# Exploring a minibinder for a Sporosarcina SLAP domain-containing protein

The target is a SLAP domain-containing protein from Sporosarcina.

Target sequence: MQIVFEATWEATLSDQQKQAFIHQYETKRSVQEEFTATPILLKHKRDGGLVATVFLQNNRDEVLSIREATVCVVNERGDTAAEETFSLSLDIPPFTATPWSFVFLPTYVNSIEEPTDGWKVIIK

Starting binder sequence: NFLEIFLKMTKIEQIEYLIEEYLEKLYDILAHPEKISRKEHFEVIIMYLEAEEKLKIVKEIKRRQ

This is the structural model for those sequences.
């Protein structure tokens, strides 16, 4: 249930930034799963793409290795605003959060609606 | 002519434009995480979040004018 910052991420953050991320995580936390993605910031690019910056949280007691992820951005009504499968090379220590930015190509973005705090990121 | 258009902007509009250009470059870097180290990726995320916060302040200043 606790958030622990990955060492490289922790070394980069100020105390104020850590508190802001902790608050955002606690406010938006609605899913109890072994692996979660909590939105930090969702932004449209000029070209029609979307940048989804999230906390990736490993809630297991083992290292979580991620090599491929299908990421879905969903508005508060349940509609899919964007969906794309990403290749990545990421290992997340037990009970640790790390930031990651998924940059969606325009062809995988279904909505120009500006994201709100009610939007979610789901990793399939 | 871009230079002519840019020089006709107010100071706050010029700052907004430059931050937005900077953000688009950061987005392009974040789109290719395999081309940078893990540490560099984290640093770019922080730079992006900081620039977005600065852009928010600049837009608020513009709105009040």
């Amino acid at each position: 249930m606790q958030i622990v910052f990955e060492a490289t991420w922790e070394a980069t953050l100020s105390d104020q930034q850590k508190q802001a991320f902790i608050h955002q995580y606690e406010t938006k936390r609605s899913v109890q799963e072994e692996f979660t993605a909590t939105p930090i910031l969702l932004k449209h690019k000029r070209d029609g793409g979307l940048v989804a910056t999230v906390f990736l949280q490993n809630n297991r007691d083992e290292v979580l290795s991620i090599r491929e992820a299908t990421v879905c951005v969903v508005n508060e009504r349940g509609d899919t605003a964007a969906e794309e499968t990403f290749s990545l090379s990421l290992d997340i220590p037990p009970f640790t959060a790390t930031p990651w930015s998924f940059v969606f190509l325009p062809t995988y973005v279904n909505s120009i609606e500006e994201p709100t705090d009610g939007w979610k990121v789901i990793i399939k | 002519n871009f230079l002519e258009i840019f020089l006709k902007m107010t100071k706050i509009e010029q700052i907004e434009y430059l931050i937005e250009e900077y953000l688009e470059k950061l987005y392009d870097i974040l789109a290719h995480p395999e081309k940078i180290s893990r540490k560099e990726h984290f640093e770019v995320i922080i730079m992006y979040l900081e620039a977005e916060e600065k852009l928010k302040i600049v837009k608020e200043i513009k709105r009040r004018q």

All structures and binding effects described here are predicted by computer, not measured in a laboratory.

## Step 1: F42Y

Binder F42, in helix 3, rests against target E6, T8, W9 and P99. Would F42Y strengthen the binder's predicted grip?

Yes, it strengthens predicted binding, and the variant becomes the parent sequence, on which further replacements are made. Y42 hydrogen-bonds to target E6 and T98, while binder R38 trades its salt bridge with E6 for contacts with target W100 and the S89 backbone. Tyrosine probably suits this site because its ring preserves packing while its hydroxyl reaches polar neighbours.

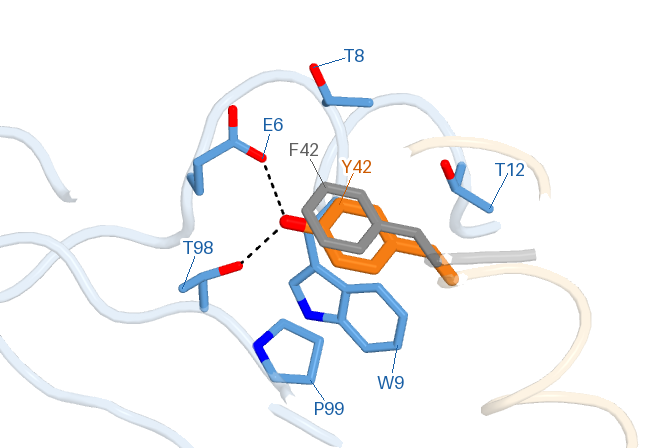
F42Y is shown with the old side chain in gray, the new one in orange, and target E6, T8, W9, T12, T98 and P99 in blue. Only one of the repeated predictions is pictured each time, with dashes for its possible hydrogen bonds; some don't hold up in repeat predictions, and the text doesn't count them.

## Step 2: E52D

Binder E52 touches target L41 and forms a salt bridge with target K43. Does E52D reduce the modelled hold?

No, the modelled hold becomes firmer, and D52 joins the parent sequence. Aspartate makes the same contacts, so they do not explain the gain. Its shorter side chain may give up less freedom in forming the salt bridge.

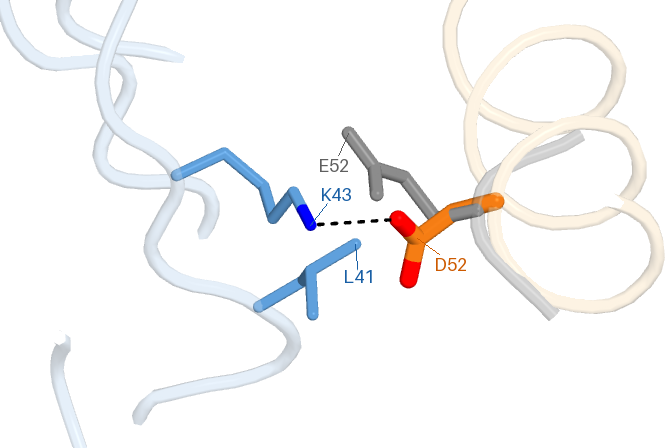
E52D is shown beside target L41 and K43.

## Step 3: Y48A

Binder Y48 lies across target strand residues L41, V51 and T53, hydrogen-bonding to the last. Would you keep Y48A or drop it?

Either way; predicted binding hardly shifts, and the parent sequence retains Y48. Alanine makes no lasting contact, while binder Y27 takes over from D52 in leaning on target K43. The tyrosine at 48 apparently contributes less than its size suggests.

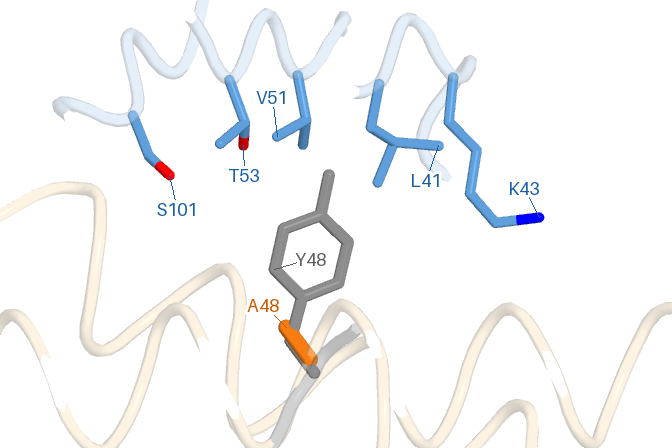
Y48A appears with target L41, K43, V51, T53 and S101.

## Step 4: L49N

Binder L49, in helix 3, nestles among target F21, I40 and L41. Would L49N tighten the computed grip?

No, it greatly weakens the computed grip, so L49 stays. Asparagine keeps only the contact with F21. The likely cost is that a polar amide fills this hydrophobic patch poorly and sheds water without finding hydrogen-bond partners in return.

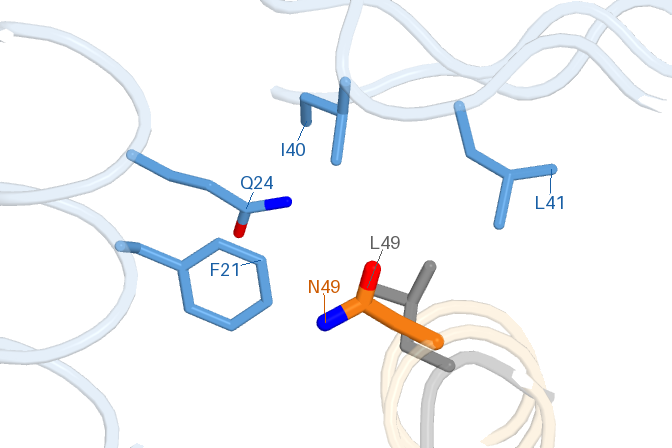
L49N is drawn among target F21, Q24, I40 and L41.

## Step 5: A31R/Y42E/Y48G/D52G

Binder A31 touches target V103, Y42 occupies the site around target W9, Y48 covers target L41, V51 and T53, and D52 pairs with target K43. Does A31R/Y42E/Y48G/D52G loosen the predicted hold?

No, the predicted hold is about the same, and the parent sequence stands. The glycines make little or no contact, but R31 forms a salt bridge with target E84, and E42 hydrogen-bonds to target T8, W9 and T12, though it sits near the like charge of E6. Gains may offset losses, but the individual effects cannot be separated.

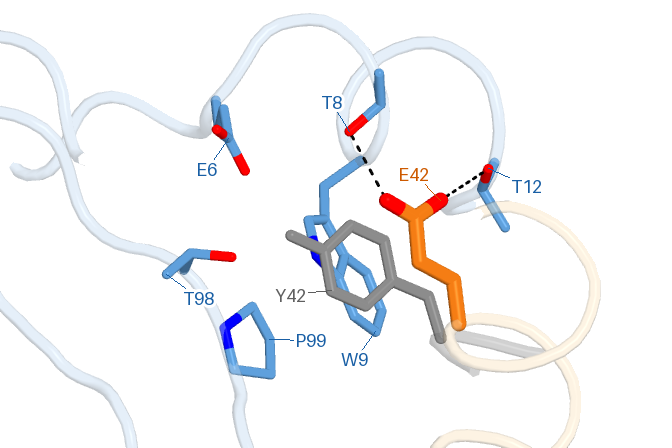
Y42E is shown with target E6, T8, W9, T12, T98 and P99.

## Step 6: E43H

Binder E43 only grazes target T12. Is E43H one to keep or to drop?

Either would do; computed binding is much the same, and E43 remains. Histidine settles more fully against T12, but a small contact at the edge of the interface probably adds little.

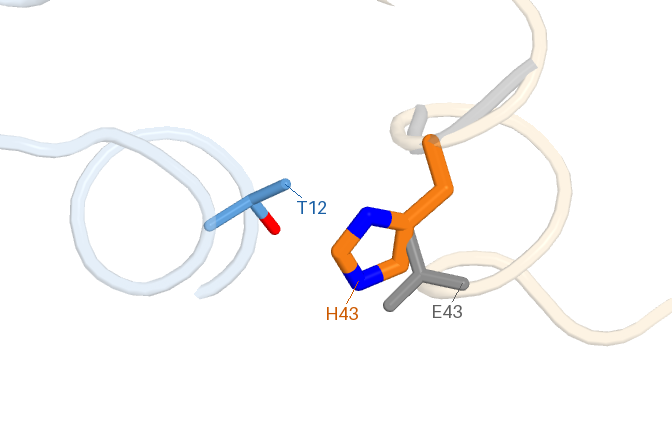
E43H appears next to target T12.

## Step 7: E20L

Binder E20, in helix 2, makes only glancing contact with target R46 in the parent sequence. Would E20L strengthen the modelled grip?

No, modelled binding stays roughly where it was, and E20 is retained. Leucine also just brushes R46, which suggests that the charge at this position matters little.

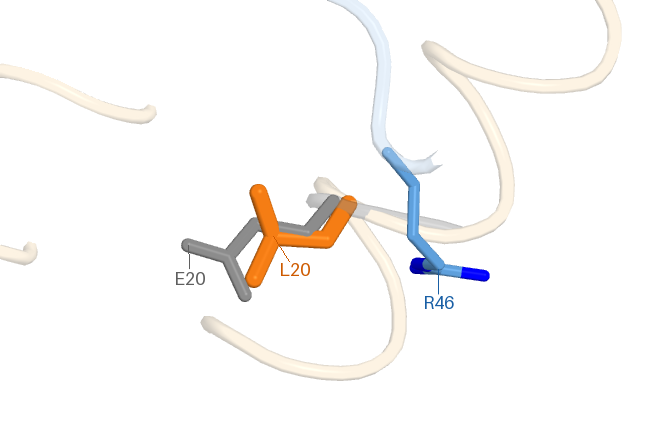
E20L is drawn beside target R46.

## Step 8: Y42S/E43L/I45V/L49M

Along helix 3, binder Y42 hydrogen-bonds to target E6 and T98, E43 skims target T12, I45 meets target P99, and L49 fills the target's F21, I40 and L41 patch. Does Y42S/E43L/I45V/L49M reduce the expected hold?

Yes, the expected hold is reduced, and the set is discarded. S42 still bonds to E6 and L43 touches target T8, but neither S42 nor V45 reaches P99. M49 meets target W9 and F21, leaving I40 and L41. Poorer hydrophobic packing is a plausible cause, though no single replacement can be blamed.

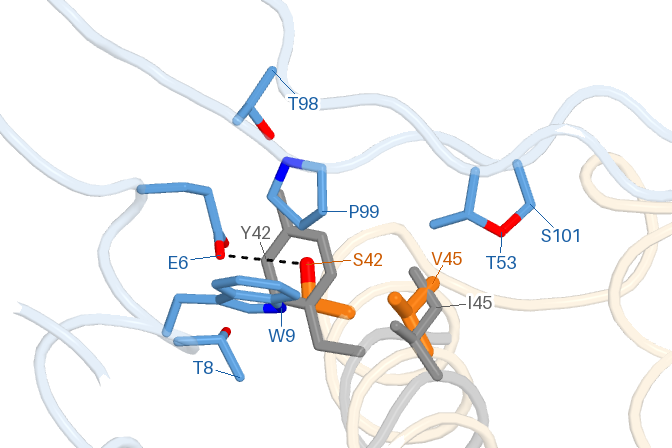
Y42S and I45V are shown with target residues including E6, T8, W9, T98 and P99.

## Step 9: E21D/H41F/I46V/Y48M

Binder E21 pairs with target R46, and H41 leans on target W100. Binder I46 touches target W9, T12 and L13, while Y48 covers target L41, V51 and T53. Would you keep E21D/H41F/I46V/Y48M or drop it?

Keep it; predicted binding improves, and all four replacements enter the parent sequence. D21 preserves the salt bridge, F41 spans target W100 and S101, V46 touches W9, and M48 lies on L41 and T53. Binder Y42 loses its bond to target E6 but keeps the one to T98. The nonpolar face of helix 3 may fit better overall, although the credit belongs to the group.

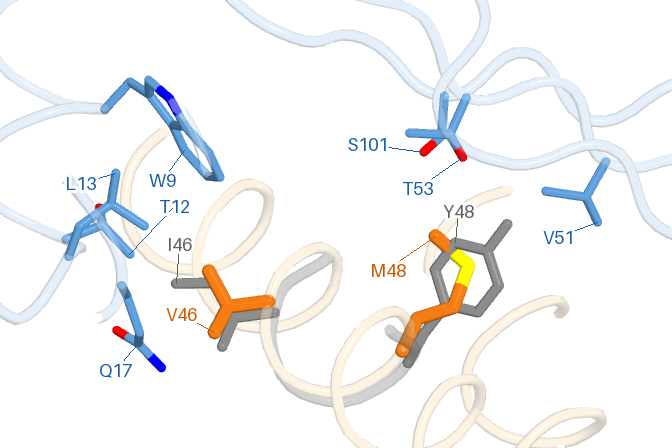
Y48M and I46V appear with target residues including W9, T12, L13, V51 and T53.

## Step 10: D28A

Binder D28, in helix 2, forms a salt bridge with target K45. Would D28A make the computed grip stronger?

No, computed binding stays about level, and D28 remains. Alanine has no stable contact with the target. The lost salt bridge may be worth little because water competes for both charges.

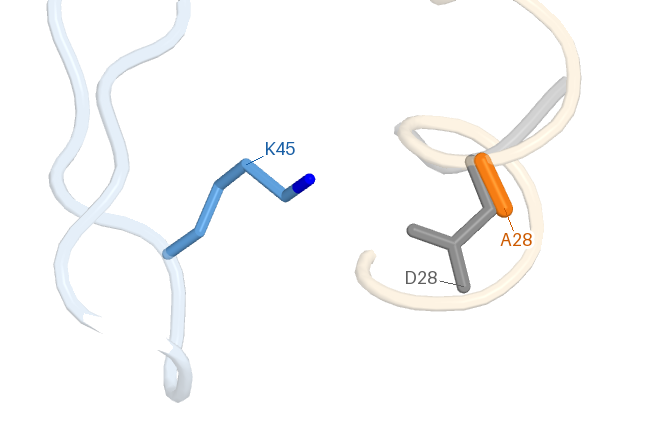
D28A is shown near target K45.

## Step 11: F41V

Binder F41 lies against target W100 and S101. Does F41V weaken the predicted hold?

No, the predicted hold is essentially unaffected, and the parent sequence keeps F41. Valine loses S101 but still touches W100, so an aromatic ring seems unnecessary here.

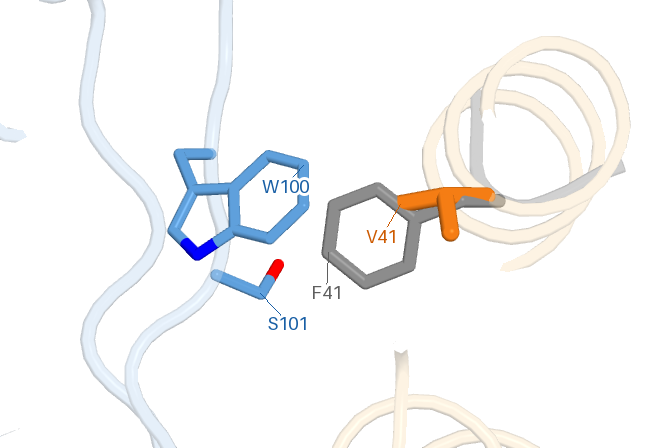
F41V is drawn with target W100 and S101.

## Step 12: E20D/E24D/L30R/K39Q

Binder E20 brushes target R46, while E24 rests on target K45 and R46 and hydrogen-bonds to the R46 backbone. Binder L30 touches target S101, and K39 skims target T8 and T12. Should E20D/E24D/L30R/K39Q be kept or dropped?

Drop it; modelled binding suffers. D20, D24 and R30 form salt bridges with target R46, K45 and E84, respectively. However, binder D21 and D28 lose theirs, the bond to the R46 backbone disappears, and binder A31 leaves target V103. Helix 2 seems to settle differently, with new charge pairs displacing existing contacts.

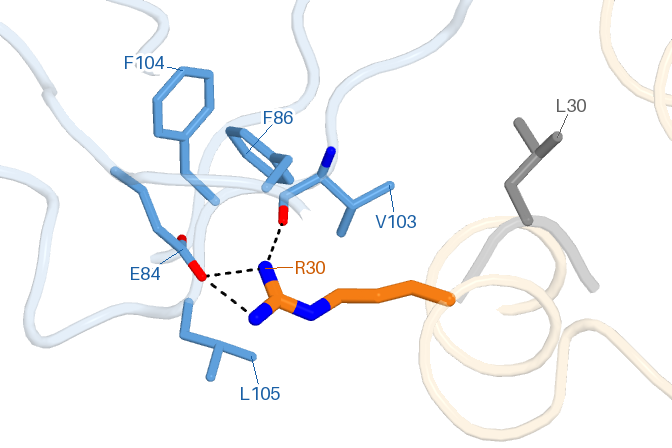
L30R is shown with target E84, F86, V103, F104 and L105, with the old binder laid onto the new pose.

## Step 13: V46M

Binder V46 touches target W9. Would V46M strengthen the expected grip?

No, expected binding is little changed, so V46 stays. Methionine extends to target L13 and F21, but binder Y42 loses touch with target T12, and binder I45 with W9. The longer side chain may gain its contacts at its neighbours' expense.

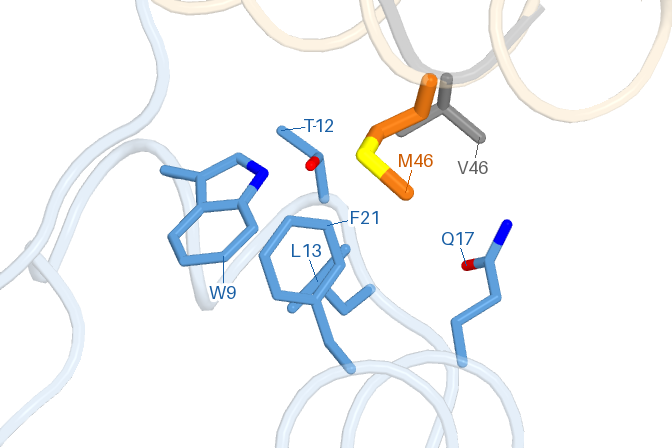
V46M appears among target W9, T12, L13, Q17 and F21.

## Step 14: F41Y

The ring of binder F41 covers target W100 and S101. Does F41Y reduce the computed hold?

No, the computed hold is much as before, and F41 remains. Tyrosine adds a hydrogen bond to the S101 backbone, while binder I45 loses contact with W100. These changes may cancel, or the new bond may simply replace one to water.

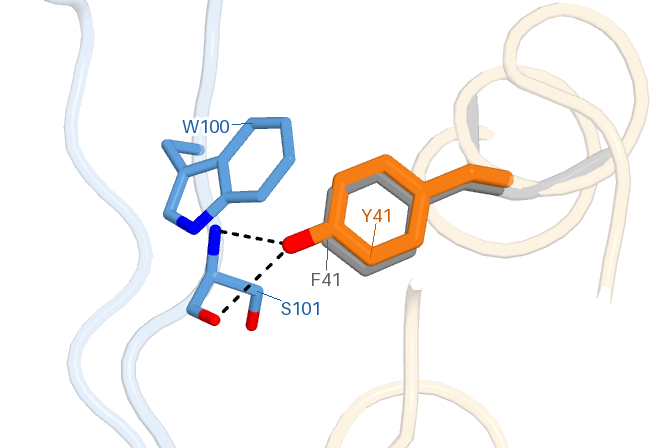
F41Y is shown beside target W100 and S101.

## Step 15: E20D/Y27R/F41I/E50Q

Binder E20 grazes target R46, Y27 lies on target K45 and V51, F41 meets target W100 and S101, and E50 hydrogen-bonds to target Q17. Would you keep E20D/Y27R/F41I/E50Q or drop it?

Drop it; predicted binding suffers badly. The binder cannot be placed reliably on the target, so there are no trustworthy contacts to explain the result. Y27R is a reasonable suspect, since it removes a ring and puts positive charge near target K45, but it is not tested alone.

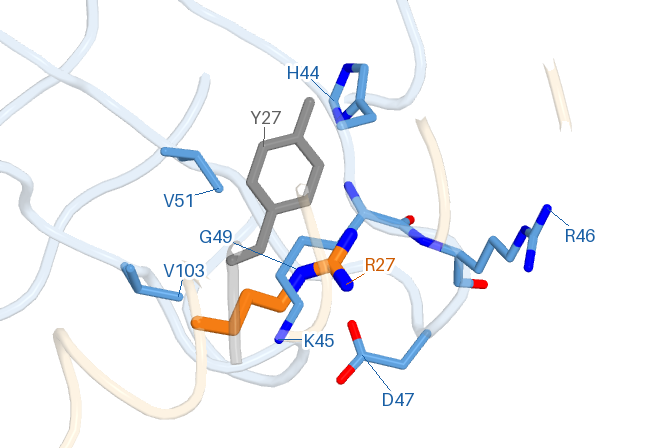
Y27R is drawn with target residues including K45, R46, V51 and V103, with the variant laid onto the earlier design's pose.

## Step 16: L30F/E50I/D52E/K59R

Binder L30 touches target S101, E50 bonds to target Q17, D52 pairs with target K43, and K59 has no regular partner. Would L30F/E50I/D52E/K59R strengthen the modelled grip?

No, it weakens the modelled grip, and the parent sequence is unchanged. F30 gains contact with target V103 and E52 keeps the salt bridge, but I50 cannot hydrogen-bond to Q17, and R59 brings positive charge near K43. The lost bond, the repulsion and the reversal of step 2 could each contribute.

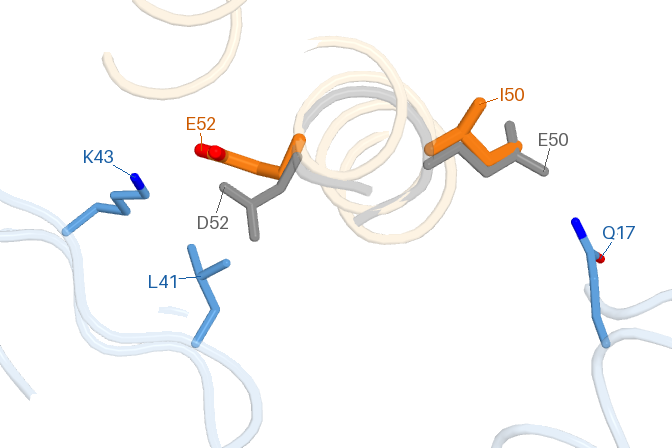
D52E and E50I appear with target Q17, L41 and K43.

## Step 17: D21E/F41H/Y42F/D52E

Binder D21 and D52 pair with target R46 and K43, F41 rests on target W100 and S101, and Y42 bonds to target T98. Does D21E/F41H/Y42F/D52E loosen the predicted hold?

Yes, the predicted hold is reduced, so none of these returns to the starting residues is adopted. Both salt bridges survive, but H41 loses S101, and F42 lacks the T98 bond and now touches target L13 and F21. Binder R38 returns to target E6. The result fits the preference for tyrosine seen in step 1, though the other replacements may share the cost.

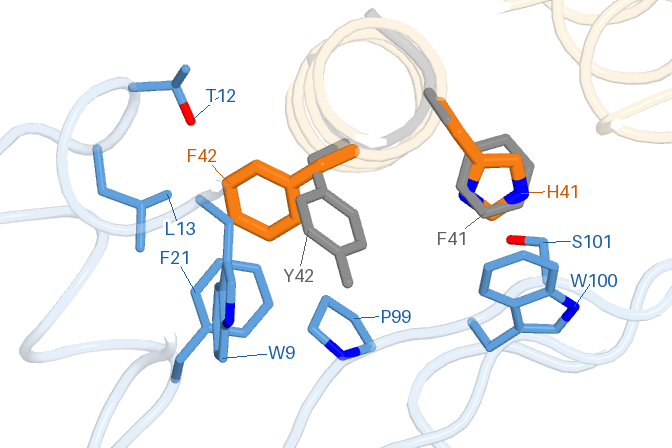
Y42F and F41H are shown with target W9, T12, L13, F21, P99, W100 and S101.

## Step 18: D21E/F41Y/D52E/K54M

Binder D21 and D52 form salt bridges with target R46 and K43, F41 meets target W100 and S101, and K54 makes no persistent contact. Is D21E/F41Y/D52E/K54M worth keeping, or should it go?

Either way; computed binding scarcely moves, and the parent sequence stands. The glutamates keep both salt bridges, Y41 bonds to the S101 backbone, and M54 finds no partner. Binder Y27 gains a hydrogen bond to K43. The new bonds may make up for losing D52, or its advantage may depend on its surroundings.

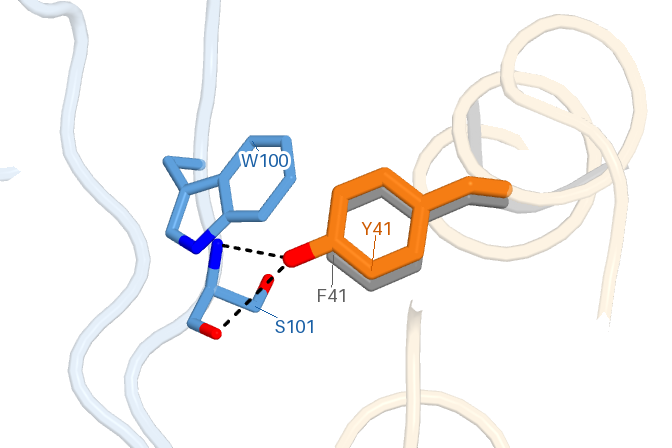
F41Y is drawn against target W100 and S101.

## Step 19: D21S

Binder D21, in helix 2, forms a salt bridge with target R46. Would D21S strengthen the predicted grip?

No, predicted binding stays roughly where it was, and D21 is retained. Serine hydrogen-bonds to R46, so a neutral polar partner appears sufficient. Binder L49 also loses contact with target I40, at no evident cost.

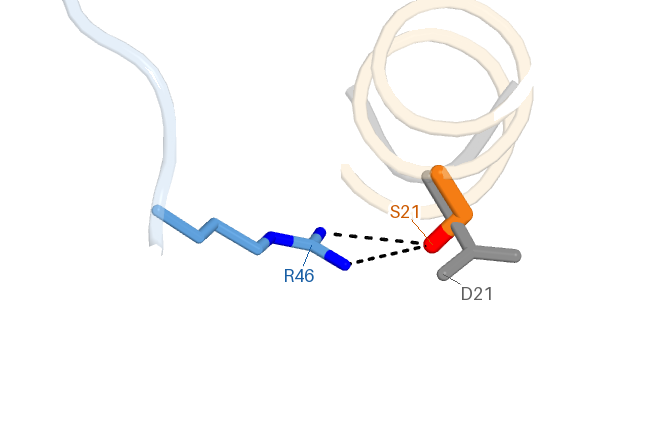
D21S is shown next to target R46.

## What does this target want from a binder?

The best design comes from step 9 and carries E21D/H41F/F42Y/I46V/Y48M/E52D. It is predicted to bind far better than the starting design, and its interface is modelled with confidence.

Final binder sequence: NFLEIFLKMTKIEQIEYLIEDYLEKLYDILAHPEKISRKEFYEVIVMMLEADEKLKIVKEIKRRQ

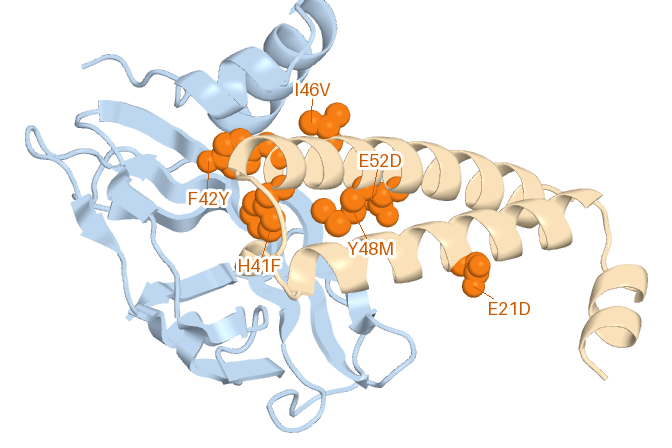
The final complex is shown with the target in pale blue, the binder in pale orange, and side chains that differ from the start as orange spheres.

The predictions favor a largely hydrophobic face on binder helix 3, with polar groups where the target offers partners. The clearest preferences are leucine at 49, against target F21, I40 and L41, and tyrosine at 42, with its ring against target W9 and P99 and its hydroxyl at T98. Aspartate at 52, facing target K43, beats glutamate as a single replacement, though some combinations do without it or Y42 at no net cost. Binder I45 on target W9, P99 and W100, Y27 on target K45 and V51, and E50 at target Q17 also look worth preserving, but that evidence comes only from grouped replacements.

Other binder positions are more forgiving. Position 41 accepts phenylalanine, valine or tyrosine, 46 accepts valine or methionine, and 48 tolerates trimming from tyrosine to alanine. The acidic residues at 20, 21, 28 and 43 can each be replaced with little predicted effect.

The predictions argue against a polar residue such as asparagine at 49 and, less certainly, against shrinking 42 and 45 together or placing positive charge near target K43 and K45. Extra contacts alone are a poor guide, since new salt bridges and larger side chains often displace contacts the binder already has.